# Side-chain changes in a minibinder against acylphosphatase

Target, an acylphosphatase from Mycobacteriaceae: MSDIRLSAWVHGHVQGVGFRWWVRSRALELGLTGYAANTRDGRVHVVAQGDKAACEQLLARLNSGETPGRVDLVVDSWPESGEPISGFTER

Starting minibinder, 87 residues: SNNLTQDEIDDMEIRDLKDSVSRHVDLLKRWAKGEEKMSRDEAIKTAKHVVKKLKKYVFLLRKFDQKKAKKYKKLRKKYKKYYKKLQ

The predicted pose of the binder on its target:
């Protein structure tokens, strides 16, 4: 399986509103591994690894307006895949 | 991740912002040449997001590289005009 990695920095009102739980739930439905992490400046950093189409679908969902809270901007990047990630966690 | 300083967090995002801006600027260039199947509405949205990403990129760059910040501020102005023209 040729996995890719999505790195998404999510700006908006996204902490304390169930956003990381929502991301994890969608990622598990898509078969993705990775994590959604709060940062100290109020953002959420999402790292997802797996099938390209599934990562792209997760990115589309982040931009969909259907998330908890309010997403103002998603900064997406596609770094080289790193070490395999087990599961999908909230951090 | 949990123990990173604000500067370390910002440095990580700077790298991702450069990648994201570069890819979406290239996408807009291909679309303008007729080389990309993307609707006008999608191009407008892409341009809007490029402007927002450049604003954040310039803001973060000021504390790391002021010369680069000035360069990308000019690029932001260029894409802001482009975004307005597309609307």

The site lies mainly on the target's β-strands, which present Ser7, Trp9, His11, Thr39, Arg43, His45 and the stretch from Asp72 to Ser77. Target loops add Arg40, Asp41 and Trp78. The binder meets this surface with helices 1 and 2.

All structures and outcomes here are computed, and none is a laboratory measurement. Each variant is compared with the parent sequence, meaning the best design at that point, and a change is carried forward only where stated.

## Acidic residues of helix 1

The predicted effect of Asp19Ala on binding, judged against the parent sequence, is a reduction. Binder Asp19 rests against target Ser77 and hydrogen-bonds to it and to the backbone of Trp78. Alanine only grazes Ser77, and the missing hydrogen bonds probably outweigh new packing between binder Glu13 and target Arg43.

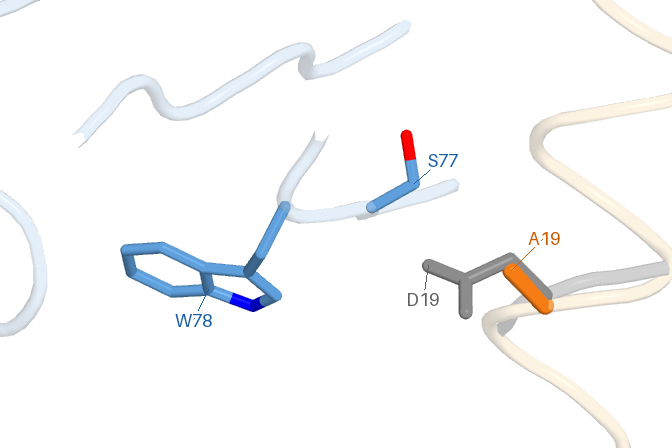
Asp19Ala beside target Ser77 and Trp78, with the old side chain gray, the new one orange and target residues blue. In every panel, a dashed line is a polar contact in that particular model; the description keeps to bonds found in a majority of the models.

The binder carrying Glu13Ser is predicted to fall far short of the parent sequence. Binder Glu13 lies against target Trp9, hydrogen-bonds to His11 and forms a salt bridge with Arg43. The variant cannot be placed reliably on the target, plausibly because serine has neither the reach nor the charge for these contacts.

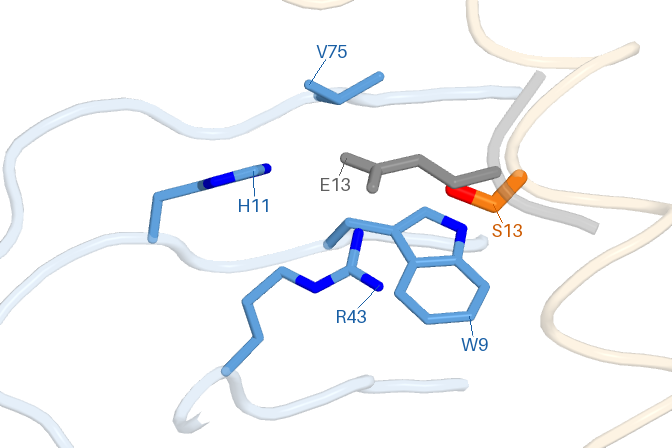
Glu13Ser, overlaid on the parent's pose, with target Trp9, His11, Arg43 and Val75.

In silico, the Glu13Val variant's affinity declines steeply, and its binding mode is uncertain. Valine could offer nonpolar surface to target Trp9, but its side chain cannot make glutamate's polar bonds to His11 and Arg43.

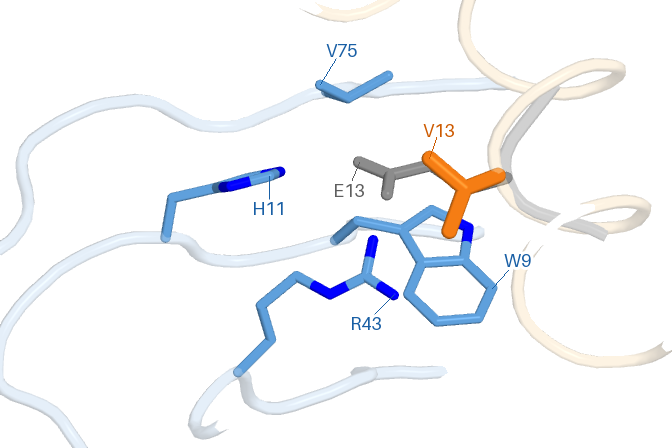
Glu13Val, overlaid on the parent's pose, with target Trp9, His11, Arg43 and Val75.

With Glu13Asp, predicted binding goes down sharply, and no dependable complex emerges. Aspartate keeps the charge but is a methylene shorter. Together with the serine and valine results, this suggests that the position needs a carboxylate held far enough out to reach target His11 and Arg43.

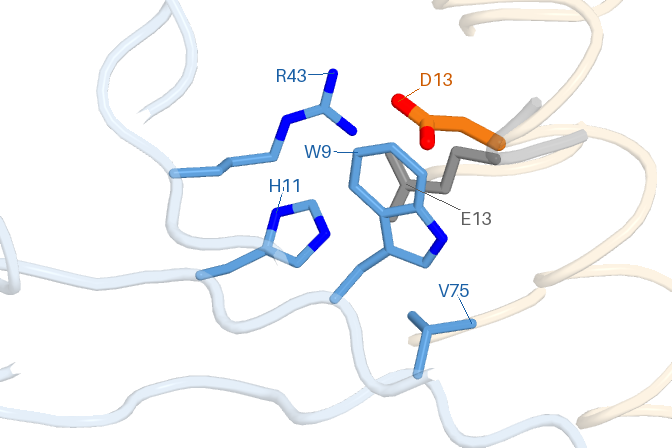
Glu13Asp, overlaid on the parent's pose, with target Trp9, His11, Arg43 and Val75.

## Basic residues facing target Leu73 to Asp76

The computed effect of Lys53Phe on binding is roughly neutral, and the parent sequence keeps lysine. From binder helix 2, Lys53 lies across target Leu73 and Val75 and pairs with Asp76. Phenylalanine retains the nonpolar contacts, and its ring may compensate for the lost salt bridge.

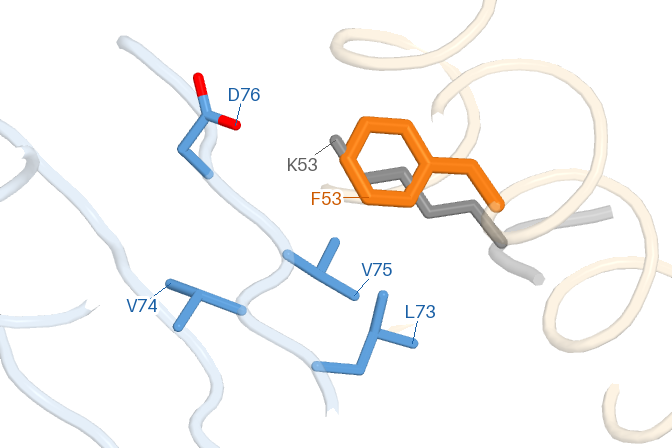
Lys53Phe with target Leu73, Val74, Val75 and Asp76.

The binder carrying Arg23Pro is expected to bind far less well than the parent sequence, and has no well-defined placement. Arg23, in binder helix 1, forms a salt bridge with target Asp76 and hydrogen-bonds to its backbone. Proline removes that chemistry and also tends to break helices, so either effect could be responsible.

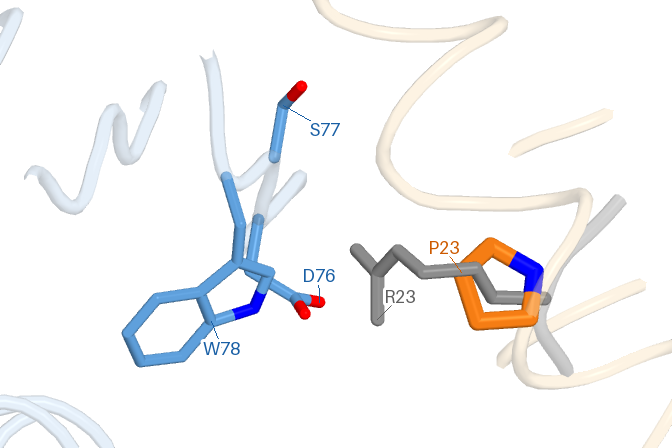
Arg23Pro, overlaid on the parent's pose, with target Asp76, Ser77 and Trp78.

The Lys52Thr variant's modelled affinity declines greatly, leaving the complex poorly defined. Lys52, in binder helix 2, leans on target Leu73, presumably through its methylene chain. Short, β-branched threonine may fail to reach that far and is less suited to a helix.

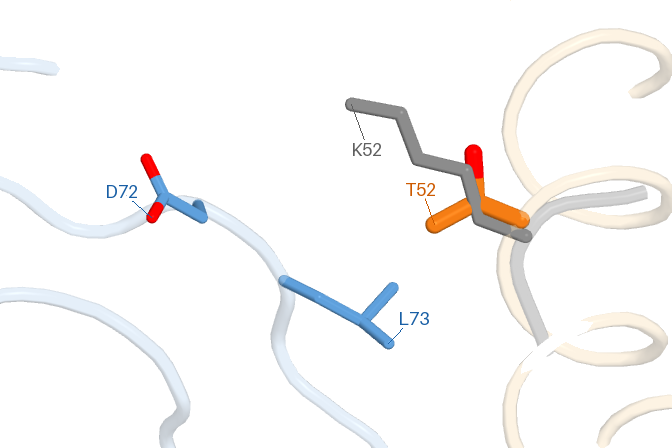
Lys52Thr with target Asp72 and Leu73.

## The middle of helix 1

With Asp11Gln, predicted binding goes up substantially, and the change enters the parent sequence. Neither residue at binder position 11 makes a persistent target contact, so contacts do not explain the gain. Glutamine may stabilize helix 1 through its higher helix propensity, or by easing repulsion in an acidic stretch.

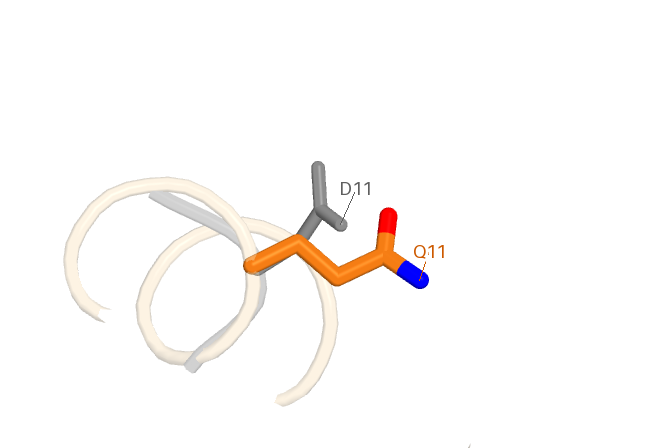
Asp11Gln, with no target residue near enough to be drawn.

The predicted effect of Asp16Thr, judged against this new parent sequence, is a large reduction in binding. Binder Asp16 hydrogen-bonds to target Ser7, Trp9 and Ser77 while nestling against Trp9 and Ser77. The variant lacks a trustworthy placement, probably because a hydroxyl cannot sustain the network built around a carboxylate.

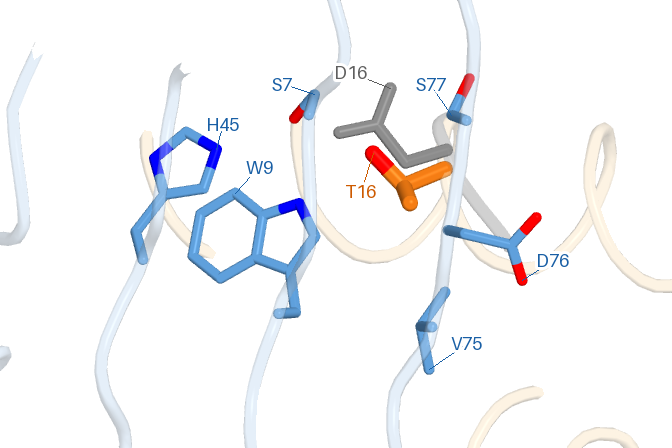
Asp16Thr, overlaid on the parent's pose, with target Ser7, Trp9, His45, Val75, Asp76 and Ser77.

The binder carrying Glu13Val, now alongside Gln11, is predicted to underperform the parent sequence by a wide margin. Its position on the target is again unresolved. Gln11 apparently cannot make up for removing the glutamate that engages target Trp9, His11 and Arg43.

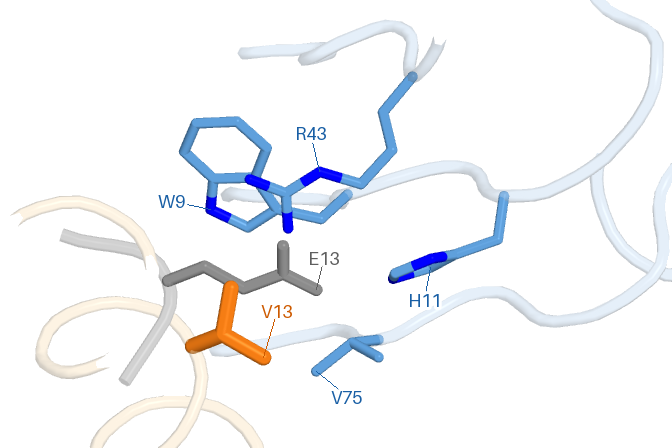
Glu13Val with target Trp9, His11, Arg43 and Val75.

In silico, the Asp19Leu variant's affinity falls far below that of the parent sequence, with no reliable binding mode. Like alanine, leucine offers no side-chain hydrogen bonds to target Ser77 or the Trp78 backbone, and nonpolar bulk seems to be no substitute.

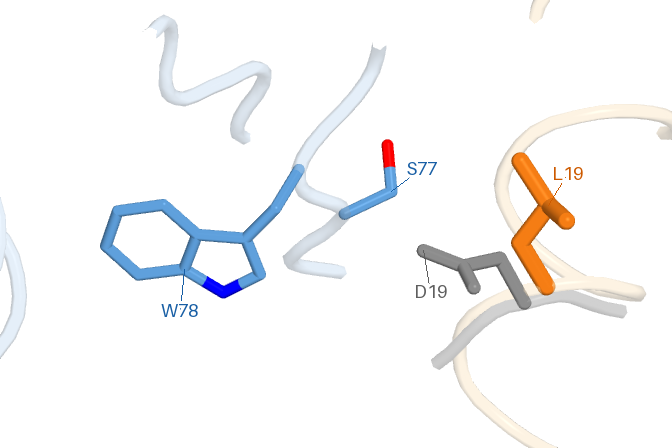
Asp19Leu with target Ser77 and Trp78.

With Leu17Ala, computed binding drops steeply and the binder's placement becomes uncertain. Binder Leu17 sits against target Val75. Trimming it to a methyl group likely leaves a gap at this hydrophobic contact.

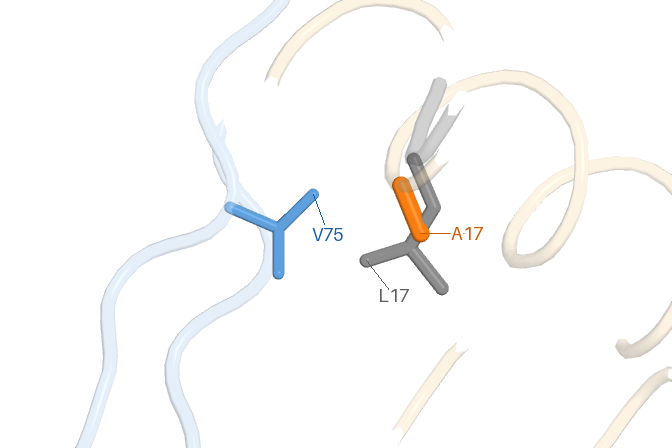
Leu17Ala, overlaid on the parent's pose, with target Val75.

## Helix 2 over target His11 and Val75

The predicted effect of Lys56Val on binding is a large improvement, and the change is carried forward with Gln11. Lysine and valine at binder position 56 both rest on target His11, so the contacts alone do not explain the result. A compact, uncharged side chain may be less costly to bury there. Lys56 also lies near the like charge of target Arg43 in the starting design, although that proximity is not evident in the immediate parent.

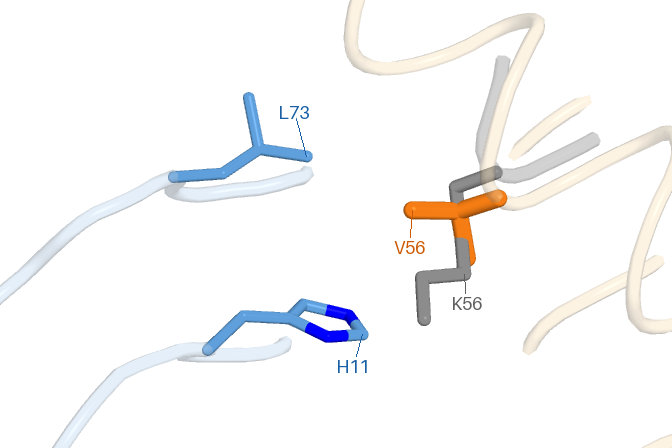
Lys56Val with target His11 and Leu73.

The binder carrying Lys53Leu is predicted to outperform the parent sequence, and this change is also kept. Leucine stays against target Val75 but gives up lysine's contact with Leu73 and salt bridge to Asp76. Binder Ser20 also loses its hydrogen bond to the Asp76 side chain. No new contact accounts for the gain, but leucine may fit Val75 better than either lysine or the bulkier phenylalanine, which is neutral in an earlier parent.

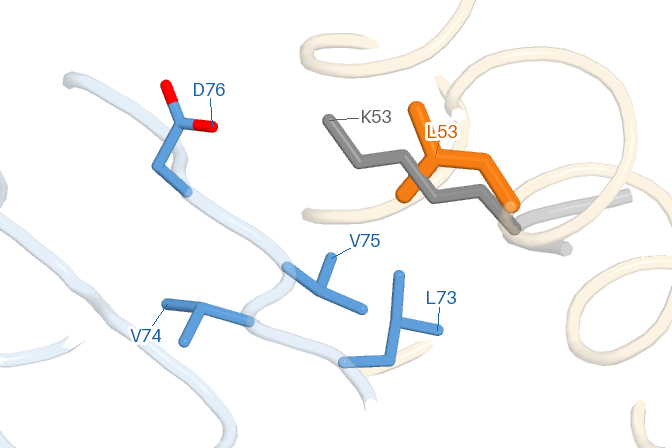
Lys53Leu with target Leu73, Val74, Val75 and Asp76.

## Helix 1 along target Asp76 to Trp78

In the parent sequence bearing Gln11, Leu53 and Val56, the Asp16Thr variant's modelled affinity declines sharply. Threonine keeps the hydrogen bond to target Trp9 and touches Trp9, Val75, Asp76 and Ser77, but lacks aspartate's hydrogen bonds to Ser7 and Ser77. Binder Asp19 loses its bonds to target Ser77 and the Trp78 backbone, while binder Arg23 leaves Trp78, where it rests in this parent, and regains its polar contacts with Asp76. The disturbance thus appears to spread along the helix.

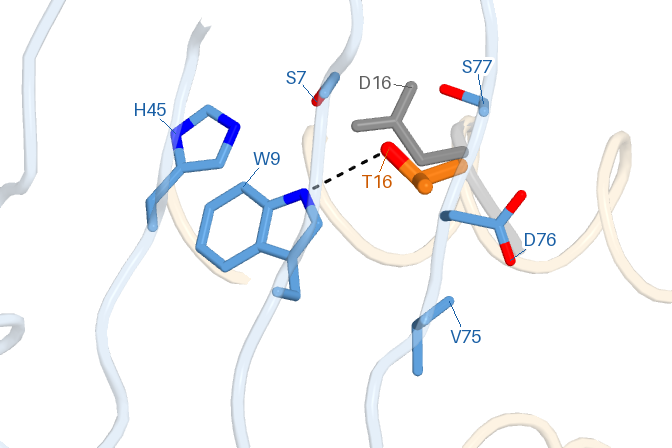
Asp16Thr with target Ser7, Trp9, His45, Val75, Asp76 and Ser77.

With Ser20Arg, predicted binding goes down greatly. Arginine preserves the hydrogen bond from binder position 20 to the backbone of target Asp76 and adds a salt bridge to its side chain. However, binder Asp16 loses its bond to target Ser7, and binder Asp19 no longer bonds to or lies against Ser77. The larger residue probably displaces contacts worth more than the added charge pair.

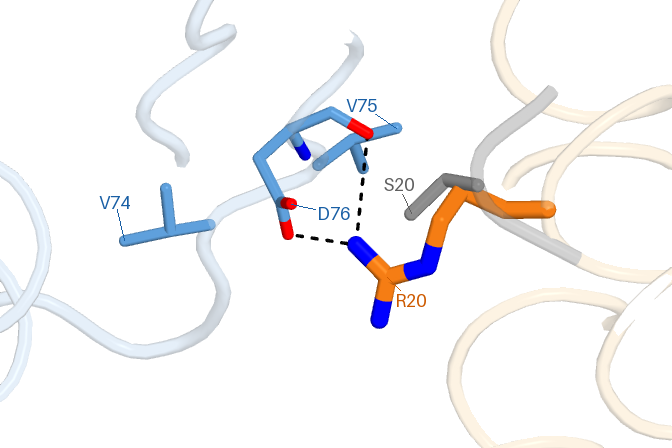
Ser20Arg with target Val74, Val75 and Asp76.

## The whole interface

The best design carries Asp11Gln + Lys53Leu + Lys56Val. Its interface is modelled with confidence, and it is predicted to bind far better than the starting design.

Final sequence: SNNLTQDEIDQMEIRDLKDSVSRHVDLLKRWAKGEEKMSRDEAIKTAKHVVKLLKVYVFLLRKFDQKKAKKYKKLRKKYKKYYKKLQ

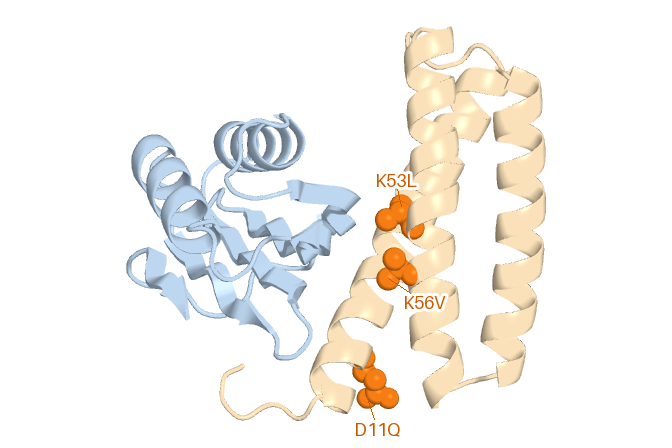
The final complex, with the target pale blue, the binder pale orange and the side chains of Asp11Gln + Lys53Leu + Lys56Val as orange spheres.

The predictions favor precisely placed carboxylates on binder helix 1: Glu13 for target Trp9, His11 and Arg43, Asp16 for Ser7, Trp9 and Ser77, and Asp19 for Ser77 and the Trp78 backbone. Beside these, they favor aliphatic surface, with binder Leu17 and Leu53 on target Val75, Val56 on His11, and the long Lys52 side chain on Leu73. Small Ser20 is preferred to arginine, Arg23 to proline and, away from direct contact, Gln11 to aspartate.

The predictions disfavor shortening binder Glu13, Leu17 or Lys52, removing the carboxylate at position 13, 16 or 19, and placing proline in helix 1. A salt bridge to target Asp76 appears dispensable, and not worth gaining at the expense of the hydrogen bonds to Ser7 and Ser77.